Student: The target is a thioredoxin-dependent peroxiredoxin from the Terrabacteria group. The site mixes lysines and arginines with methionines, tyrosines and exposed backbone. How can a small binder satisfy the polar groups while covering the greasy ones?

The target sequence is MNMKYLDIKLEASDDSTYSLRDFLGSKVVLYFYPKDNTSGCTVEAKDFTSLQSQYLEKGYKIIGVSRDSVKSHKNFITKQELNLLLLSDINEEMVKAFDVLKEKSMYGRTYMGIVRSTFVLDEEGKIIKEVRKVKVKEHAQILLNEL

The starting binder, with 94 residues, is ENRLFEAIYEFFELFVEEFELSEELYKKLKGKFKPVIEAFLKKFGGVNFTEKQIEKILSRLYEAFMPAYYGDDFEDMVDVVEKELLKILEKQIQ

In silico complex, binder last:
Amino acid sequence: MNMKYLDIKLEASDDSTYSLRDFLGSKVVLYFYPKDNTSGCTVEAKDFTSLQSQYLEKGYKIIGVSRDSVKSHKNFITKQELNLLLLSDINEEMVKAFDVLKEKSMYGRTYMGIVRSTFVLDEEGKIIKEVRKVKVKEHAQILLNEL
Amino acid sequence: ENRLFEAIYEFFELFVEEFELSEELYKKLKGKFKPVIEAFLKKFGGVNFTEKQIEKILSRLYEAFMPAYYGDDFEDMVDVVEKELLKILEKQIQ
């Protein structure tokens, strides 16, 4: 089986470059969010930060993805006191591979927005669960309880 | 009250909701756009925009804000209000 999304390389908030292949052997919660330092994205990231030890206890690493720069991710982490690995998908490679972009319109103009989504990958990088159109309230806790 | 004020207020409320902007940034934007609109109305007294003109104003404003939303610094949105809003309004009376 060819899971091409495993080969996408993205710079990250820790100044390293990752692909999802680097996390094989671990289960992964991969969540997509629209924009650093926005209200919903901040609540979601803080919730995942606060629950990270419980996710890790169940064998899950948590990885966030947005179209923000590494610089933006570092500022987001510092300002909001986050403890997460955030991938910088500037070129939209991973958001396209996971099909999380949707055309939206406002005032007669269109734009491509990230639909807040969370994917669970097994130890072989296979998607075993996906939640699309995520509502932030209690999402991280509800997902933890289901895993 | 003035239809232009209502339209700009609604624009920012929808923009804040759609793009999940912080309350802090919304307060800054509100504090900046209100004086700009007041100064415009005082300078051009009695201007009443048609609904079509208001739609064009809001479309231009949206277009001006999107680069700031995709950038690294949301304070660029304050710059849009300070530097571009008046220009957008003035284009609609020419």

Tutor: We can compare replacements in the binder against the baseline, the best design so far. All structures and outcomes here are computed, not measured.

Student: I'm curious whether phenylalanine 74 to asparagine leaves the target bound more firmly.

Tutor: No, about as firmly in the prediction, so the baseline stays. Phe74, in helix 4, rests against the target's Lys35 and Thr38, whereas asparagine only grazes that loop. The ring's packing seems dispensable.

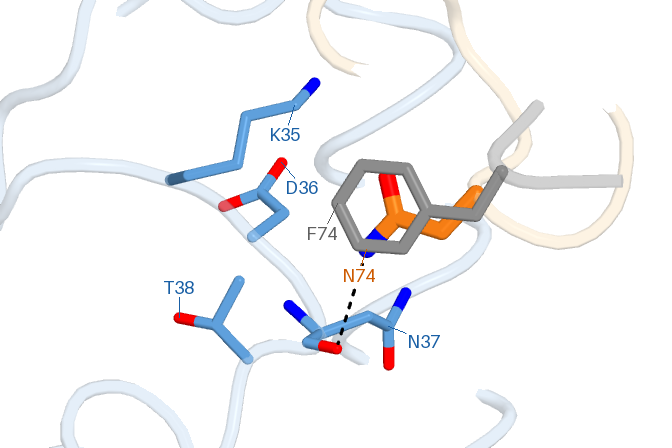
Phenylalanine 74 to asparagine near Lys35 and Thr38, with the old side chain gray, the new one orange and target residues blue. The close-ups each come from a single predicted structure, whose polar contacts are dashed; the text counts only contacts that most of the models share.

Student: Does tyrosine 62 to methionine improve recognition of the target?

Tutor: Yes, predicted recognition improves greatly, making this the baseline. Both side chains reach from helix 3 to the target's Met106, Arg109 and Tyr111. Now, though, the binder's Met66 also meets Tyr111, Ser59 adds a backbone hydrogen bond to Arg109, and Phe74 reaches the target's Asn37. A slimmer, flexible side chain probably lets the surfaces settle together.

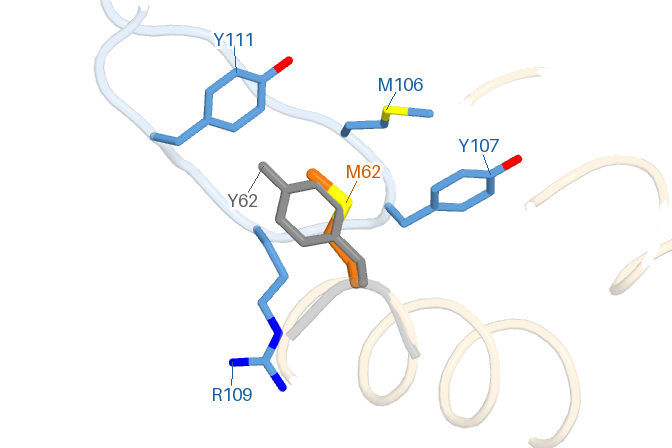
Tyrosine 62 to methionine beside the target's Met106, Tyr107, Arg109 and Tyr111.

Student: Is glutamate 18 to glutamine, with glycine 71 to asparagine, expected to enhance or reduce affinity?

Tutor: It is expected to reduce it sharply, with no reliable placement of the binder. In the baseline, Glu18 on helix 1 forms a salt bridge with the target's Lys104 and a hydrogen bond with Tyr111, while Gly71's backbone bonds to the target's Lys35. Losing either the charge or glycine's flexibility in that loop could be responsible.

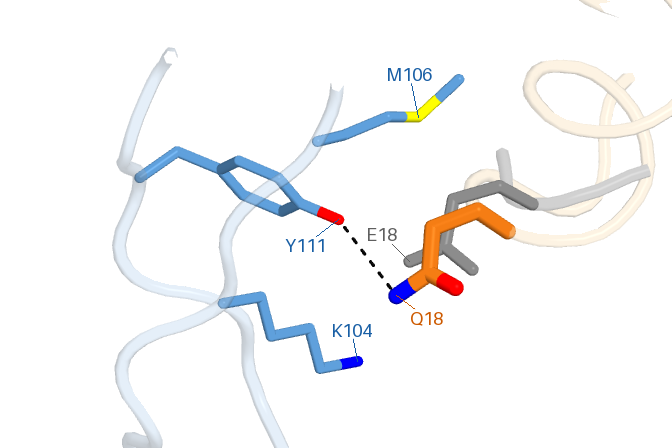
Glutamate 18 to glutamine beside the target's Lys104, Met106 and Tyr111.

Student: Which way does binding move with methionine 62 to leucine, tyrosine 69 to phenylalanine, tyrosine 70 to asparagine and phenylalanine 74 to leucine?

Tutor: Predicted binding hardly moves, and the baseline stands. Binder positions 62 and 66 lose the target's Tyr111, and Leu74 only brushes the loop around Lys35. Positions 69 and 70, in helix 3, keep their hydrogen bonds to Lys35, which use the backbone and so can survive a change of side chain.

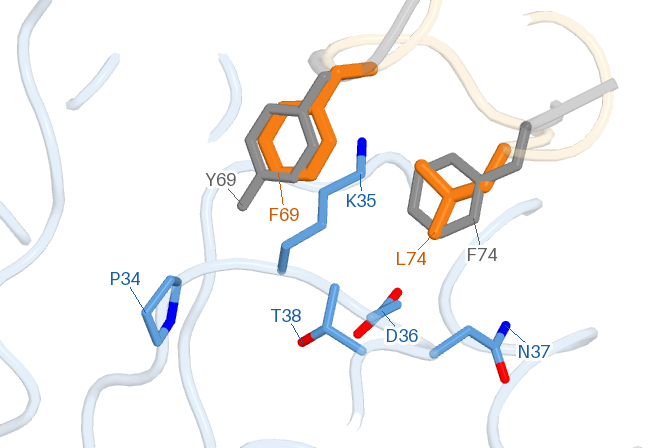
Phenylalanine 74 to leucine and tyrosine 69 to phenylalanine near the target's Lys35 and Thr38.

Student: True or false: phenylalanine 11 to valine, glutamate 18 to aspartate, serine 59 to asparagine and phenylalanine 74 to tyrosine would together favor binding.

Tutor: False; they are predicted to disfavor it strongly. Val11 still touches the target's Tyr107, Asn59 still bonds to Tyr107 and Arg109, and Tyr74 bonds to Asn37's backbone. But the shorter Asp18 scarcely reaches Lys104, and the binder's Met62 loses Arg109 and Tyr111. Reach at position 18 may matter, though it isn't tested alone.

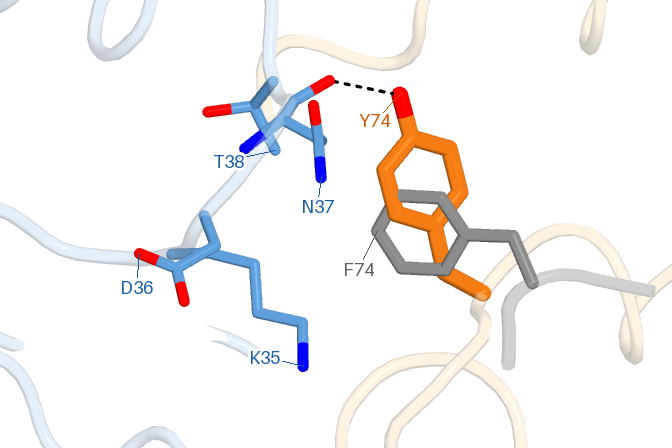
Phenylalanine 74 to tyrosine beside the target's Lys35, Asp36, Asn37 and Thr38.

Student: Do leucine 14 to aspartate and glutamate 63 to glutamine leave the target bound more firmly?

Tutor: Yes, more firmly by prediction, and both enter the baseline. Leu14, in helix 1, hardly meets the target, whereas aspartate packs against and hydrogen-bonds to its Tyr107. In helix 3, Gln63 trades a salt bridge with Arg109 for a hydrogen bond. The binder's Met62 also gains Tyr107, and its Arg60 no longer sits near the like-charged Arg109. Either replacement could supply the benefit.

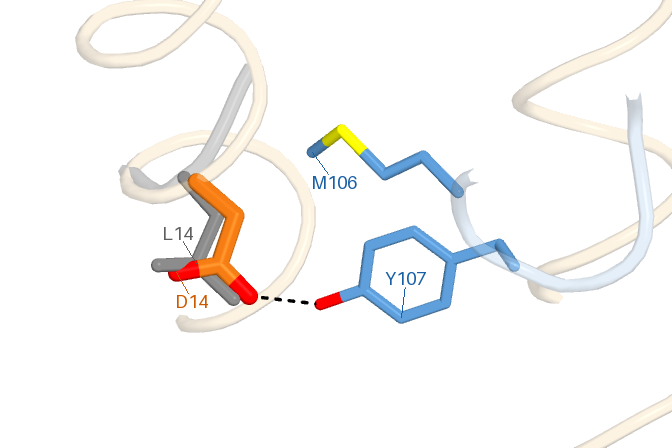
Leucine 14 to aspartate beside the target's Met106 and Tyr107.

Student: Does recognition improve with phenylalanine 11 to isoleucine, aspartate 14 to phenylalanine, serine 59 to tyrosine and tyrosine 70 to phenylalanine?

Tutor: No, predicted recognition worsens severely, and no dependable complex emerges. The baseline's Phe11, Asp14 and Ser59 all engage the target's Tyr107, while Tyr70 bonds to the backbone of its Met112. Rings at 14 and 59 might crowd Tyr107 while removing hydrogen bonds.

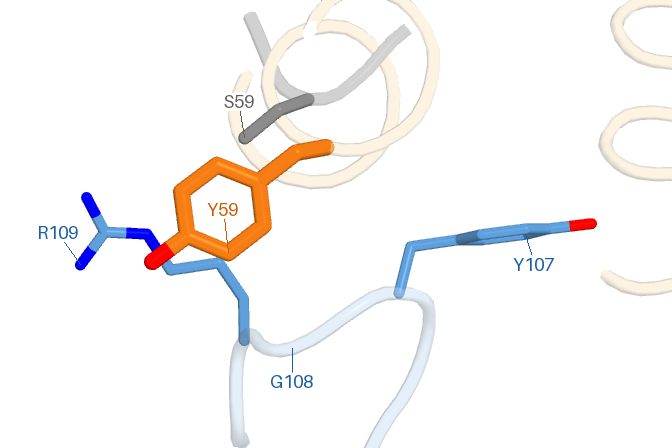
Serine 59 to tyrosine beside the target's Tyr107, Gly108 and Arg109.

Student: Should phenylalanine 15 to methionine, glutamate 20 to proline, glutamate 24 to tryptophan and tyrosine 70 to histidine enhance or reduce affinity?

Tutor: A steep reduction is expected, with the binder's position uncertain. The baseline's Phe15 and Glu24 make only glancing contact, but Glu20, in a loop, bonds to the target's Ser39 and Gly40 and pairs with Arg116. Proline has neither a charge nor a backbone NH, making it a plausible culprit, though Tyr70's bond to Met112 is also at stake.

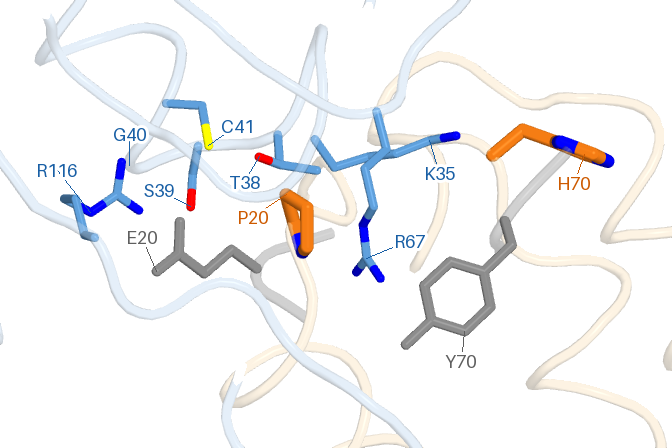
Glutamate 20 to proline and tyrosine 70 to histidine, overlaid on the baseline's pose near the target's Lys35, Ser39, Arg67 and Arg116.

Student: In which direction do glutamine 63 to glutamate and aspartate 72 to serine shift binding?

Tutor: Far downward, the prediction says. Glu63 restores the salt bridge to the target's Arg109. Binder loop position 72 loses its hydrogen bond to the target's Ser69 and makes a backbone bond to Lys35 instead. Either change may be costly, and an extra salt bridge evidently guarantees nothing.

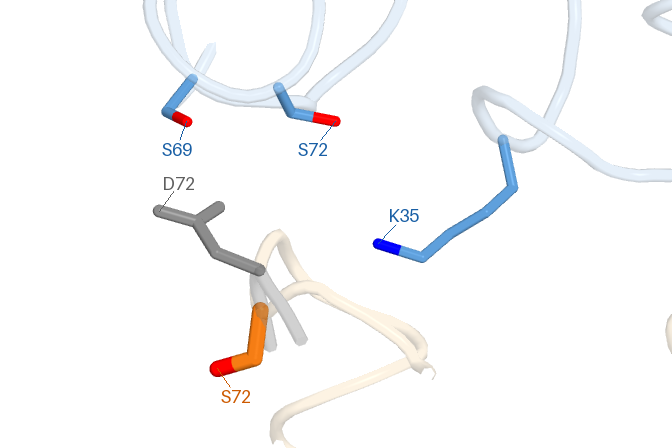
Aspartate 72 to serine near the target's Lys35, Ser69 and Ser72.

Student: True or false: glutamate 20 to leucine would favor binding.

Tutor: False; predicted binding falls sharply. Leucine keeps the backbone pairing with the target's Ser39 and touches Thr38, but loses the bond to Gly40's backbone and the salt bridge to Arg116. As the sole replacement, it suggests that this spot needs the carboxylate, which suits both arginine and the backbone NH groups at the start of a helix.

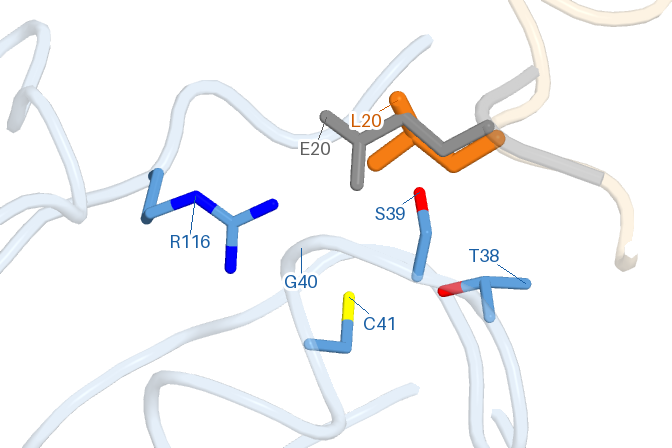
Glutamate 20 to leucine beside the target's Thr38, Ser39, Gly40, Cys41 and Arg116.

Student: I wonder whether glutamate 17 to lysine, methionine 66 to leucine, tyrosine 69 to phenylalanine and lysine 87 to proline give a firmer hold.

Tutor: Yes, the modelled hold is firmer, and all four join the baseline. Leu66, in helix 3, keeps methionine's contact with the target's Tyr111. Phe69 stays against Lys35 and adds Thr38, while Tyr70 loses its bond to Met112. Positions 17 and 87 have no lasting target contact before or after. The extra packing may help, but no single replacement earns the credit.

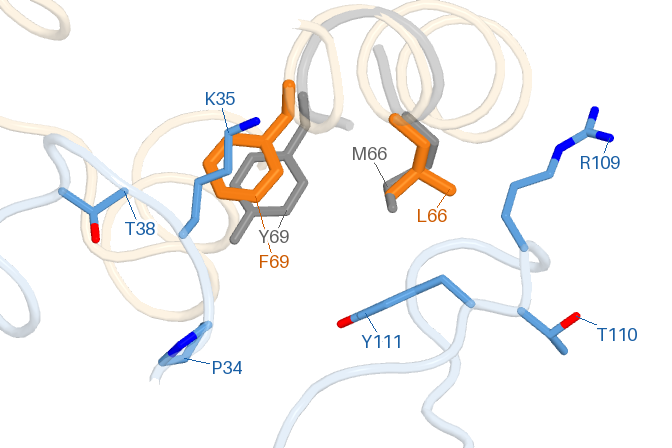
Tyrosine 69 to phenylalanine and methionine 66 to leucine near the target's Lys35, Thr38 and Tyr111.

Student: Do glutamate 10 to lysine, methionine 62 to valine, glutamine 63 to glutamate and tyrosine 70 to glutamine improve recognition?

Tutor: No, computed recognition is much worse. Position 10 still only skims the target's Tyr107, and position 70 keeps its backbone bond to Lys35. The short Val62 misses Tyr111, and Glu63 again pairs with Arg109. Leucine also misses Tyr111 in a variant that holds level, so that loss may not be the whole explanation.

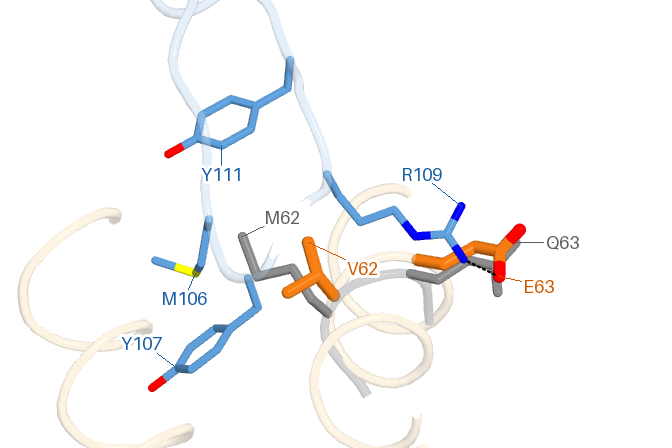
Methionine 62 to valine and glutamine 63 to glutamate beside the target's Met106, Tyr107, Arg109 and Tyr111.

Student: Are glutamate 20 to phenylalanine, glutamate 24 to serine, phenylalanine 69 to tyrosine and tyrosine 70 to leucine likely to enhance or reduce affinity?

Tutor: They are expected to reduce it greatly, leaving no trustworthy arrangement. In the baseline, Glu24 has no stable contact, and positions 69 and 70 bond to the target's Lys35 through their backbone. Removing Glu20's carboxylate from Gly40 and Arg116 is the likeliest cause, given the leucine result.

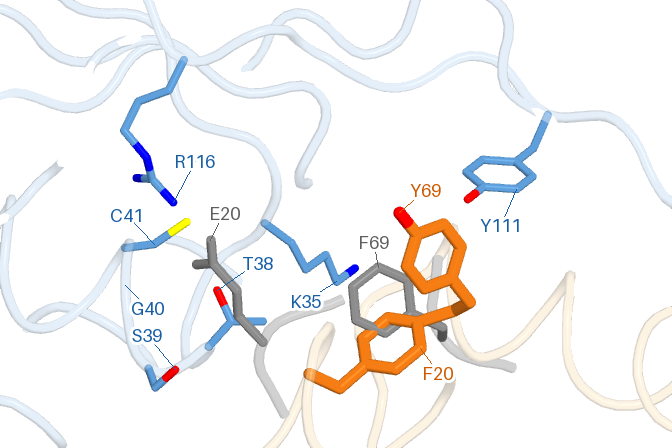
Glutamate 20 to phenylalanine and phenylalanine 69 to tyrosine, overlaid on the baseline's pose near the target's Lys35, Ser39 and Arg116.

Student: Which way does binding go with phenylalanine 11 to valine and serine 59 to glutamate?

Tutor: Steeply downward in the prediction. Val11 still touches the target's Tyr107. Glu59 gains a salt bridge to Arg109 but gives up serine's hydrogen bonds, including the one to Tyr107's backbone. The binder's Met62 also loses Tyr111, and Gln63 its bond to Arg109. The larger residue at 59 may disturb the fit, or the missing ring at 11 may matter.

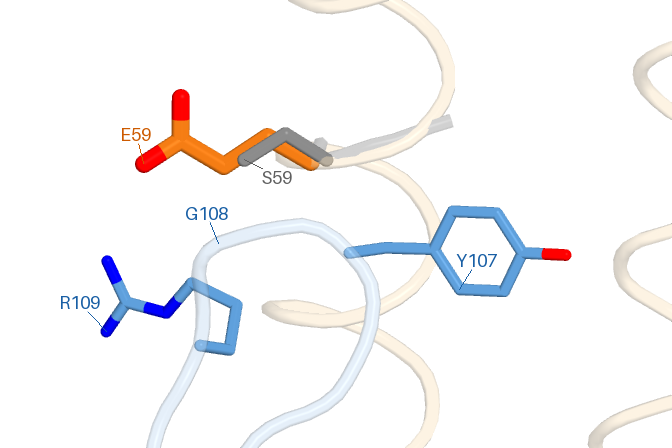
Serine 59 to glutamate beside the target's Tyr107, Gly108 and Arg109.

Student: True or false: tyrosine 70 to glutamine would favor binding.

Tutor: False; it is predicted to disfavor binding. The backbone bond to the target's Lys35 persists, so the contacts don't explain the drop.

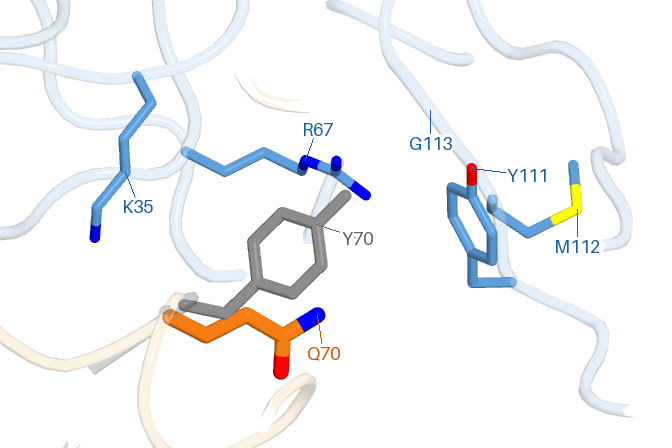
Tyrosine 70 to glutamine near the target's Lys35, Arg67, Tyr111 and Met112.

Student: Is the target held more firmly with glutamate 18 to isoleucine, phenylalanine 19 to isoleucine, serine 59 to threonine and phenylalanine 69 to histidine?

Tutor: No, far less firmly by prediction, with no convincing bound structure. The baseline's Glu18 and Phe19 both lie against the target's Tyr111, and isoleucine cannot pair with Lys104. Ser59's hydrogen bonds and Phe69's packing may suffer too, so the cause stays open.

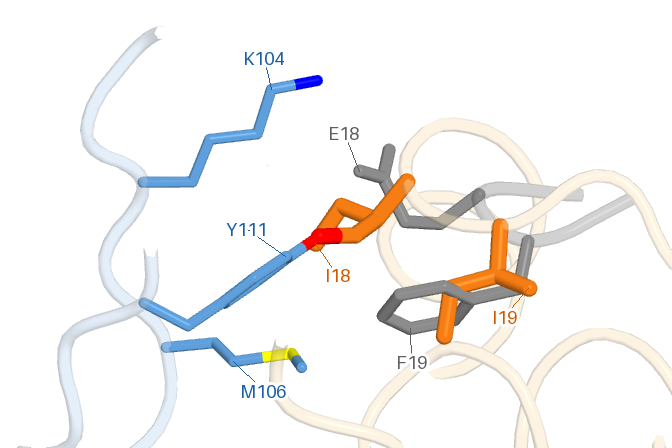
Glutamate 18 to isoleucine and phenylalanine 19 to isoleucine beside the target's Lys104, Met106 and Tyr111.

Student: Which design comes out best overall?

Tutor: The one carrying Asp14, Lys17, Met62, Gln63, Leu66, Phe69 and Pro87. Its predicted binding is far better than the starting design's, and its interface is modelled with confidence.

Its sequence is ENRLFEAIYEFFEDFVKEFELSEELYKKLKGKFKPVIEAFLKKFGGVNFTEKQIEKILSRLMQAFLPAFYGDDFEDMVDVVEKELLPILEKQIQ

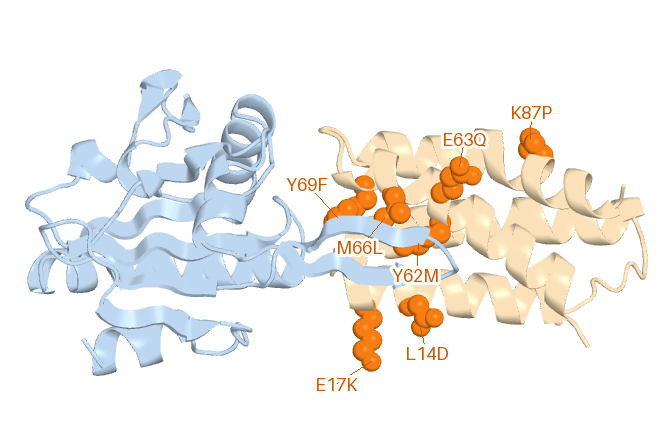
The whole final complex, with the target pale blue, the binder pale orange and side chains that differ from the start as orange spheres.

Student: So what does this target want from a binder?

Tutor: The predictions favor glutamate at binder position 20, facing the target's Ser39, Gly40 and Arg116, and flexible, nonpolar methionine at 62, against Met106, Tyr107, Arg109 and Tyr111. Single replacements support both, as they do tyrosine over glutamine at 70.

Grouped replacements suggest the rest: Glu18 reaching the target's Lys104, Phe11 and Asp14 against its Tyr107, Phe19 and Leu66 against its Tyr111, and small Ser59 and neutral Gln63 bonding to its Arg109. The binder's backbone from 69 to 71 holds the target's Lys35, with Asp72 bonding to its Ser69, while position 74 is tolerant.

The predictions argue against hydrophobic residues at 20 and a return to tyrosine at 62. More tentatively, they argue against shortening or neutralizing Glu18, enlarging Ser59, or placing glutamate at 59 or 63 just to pair with Arg109.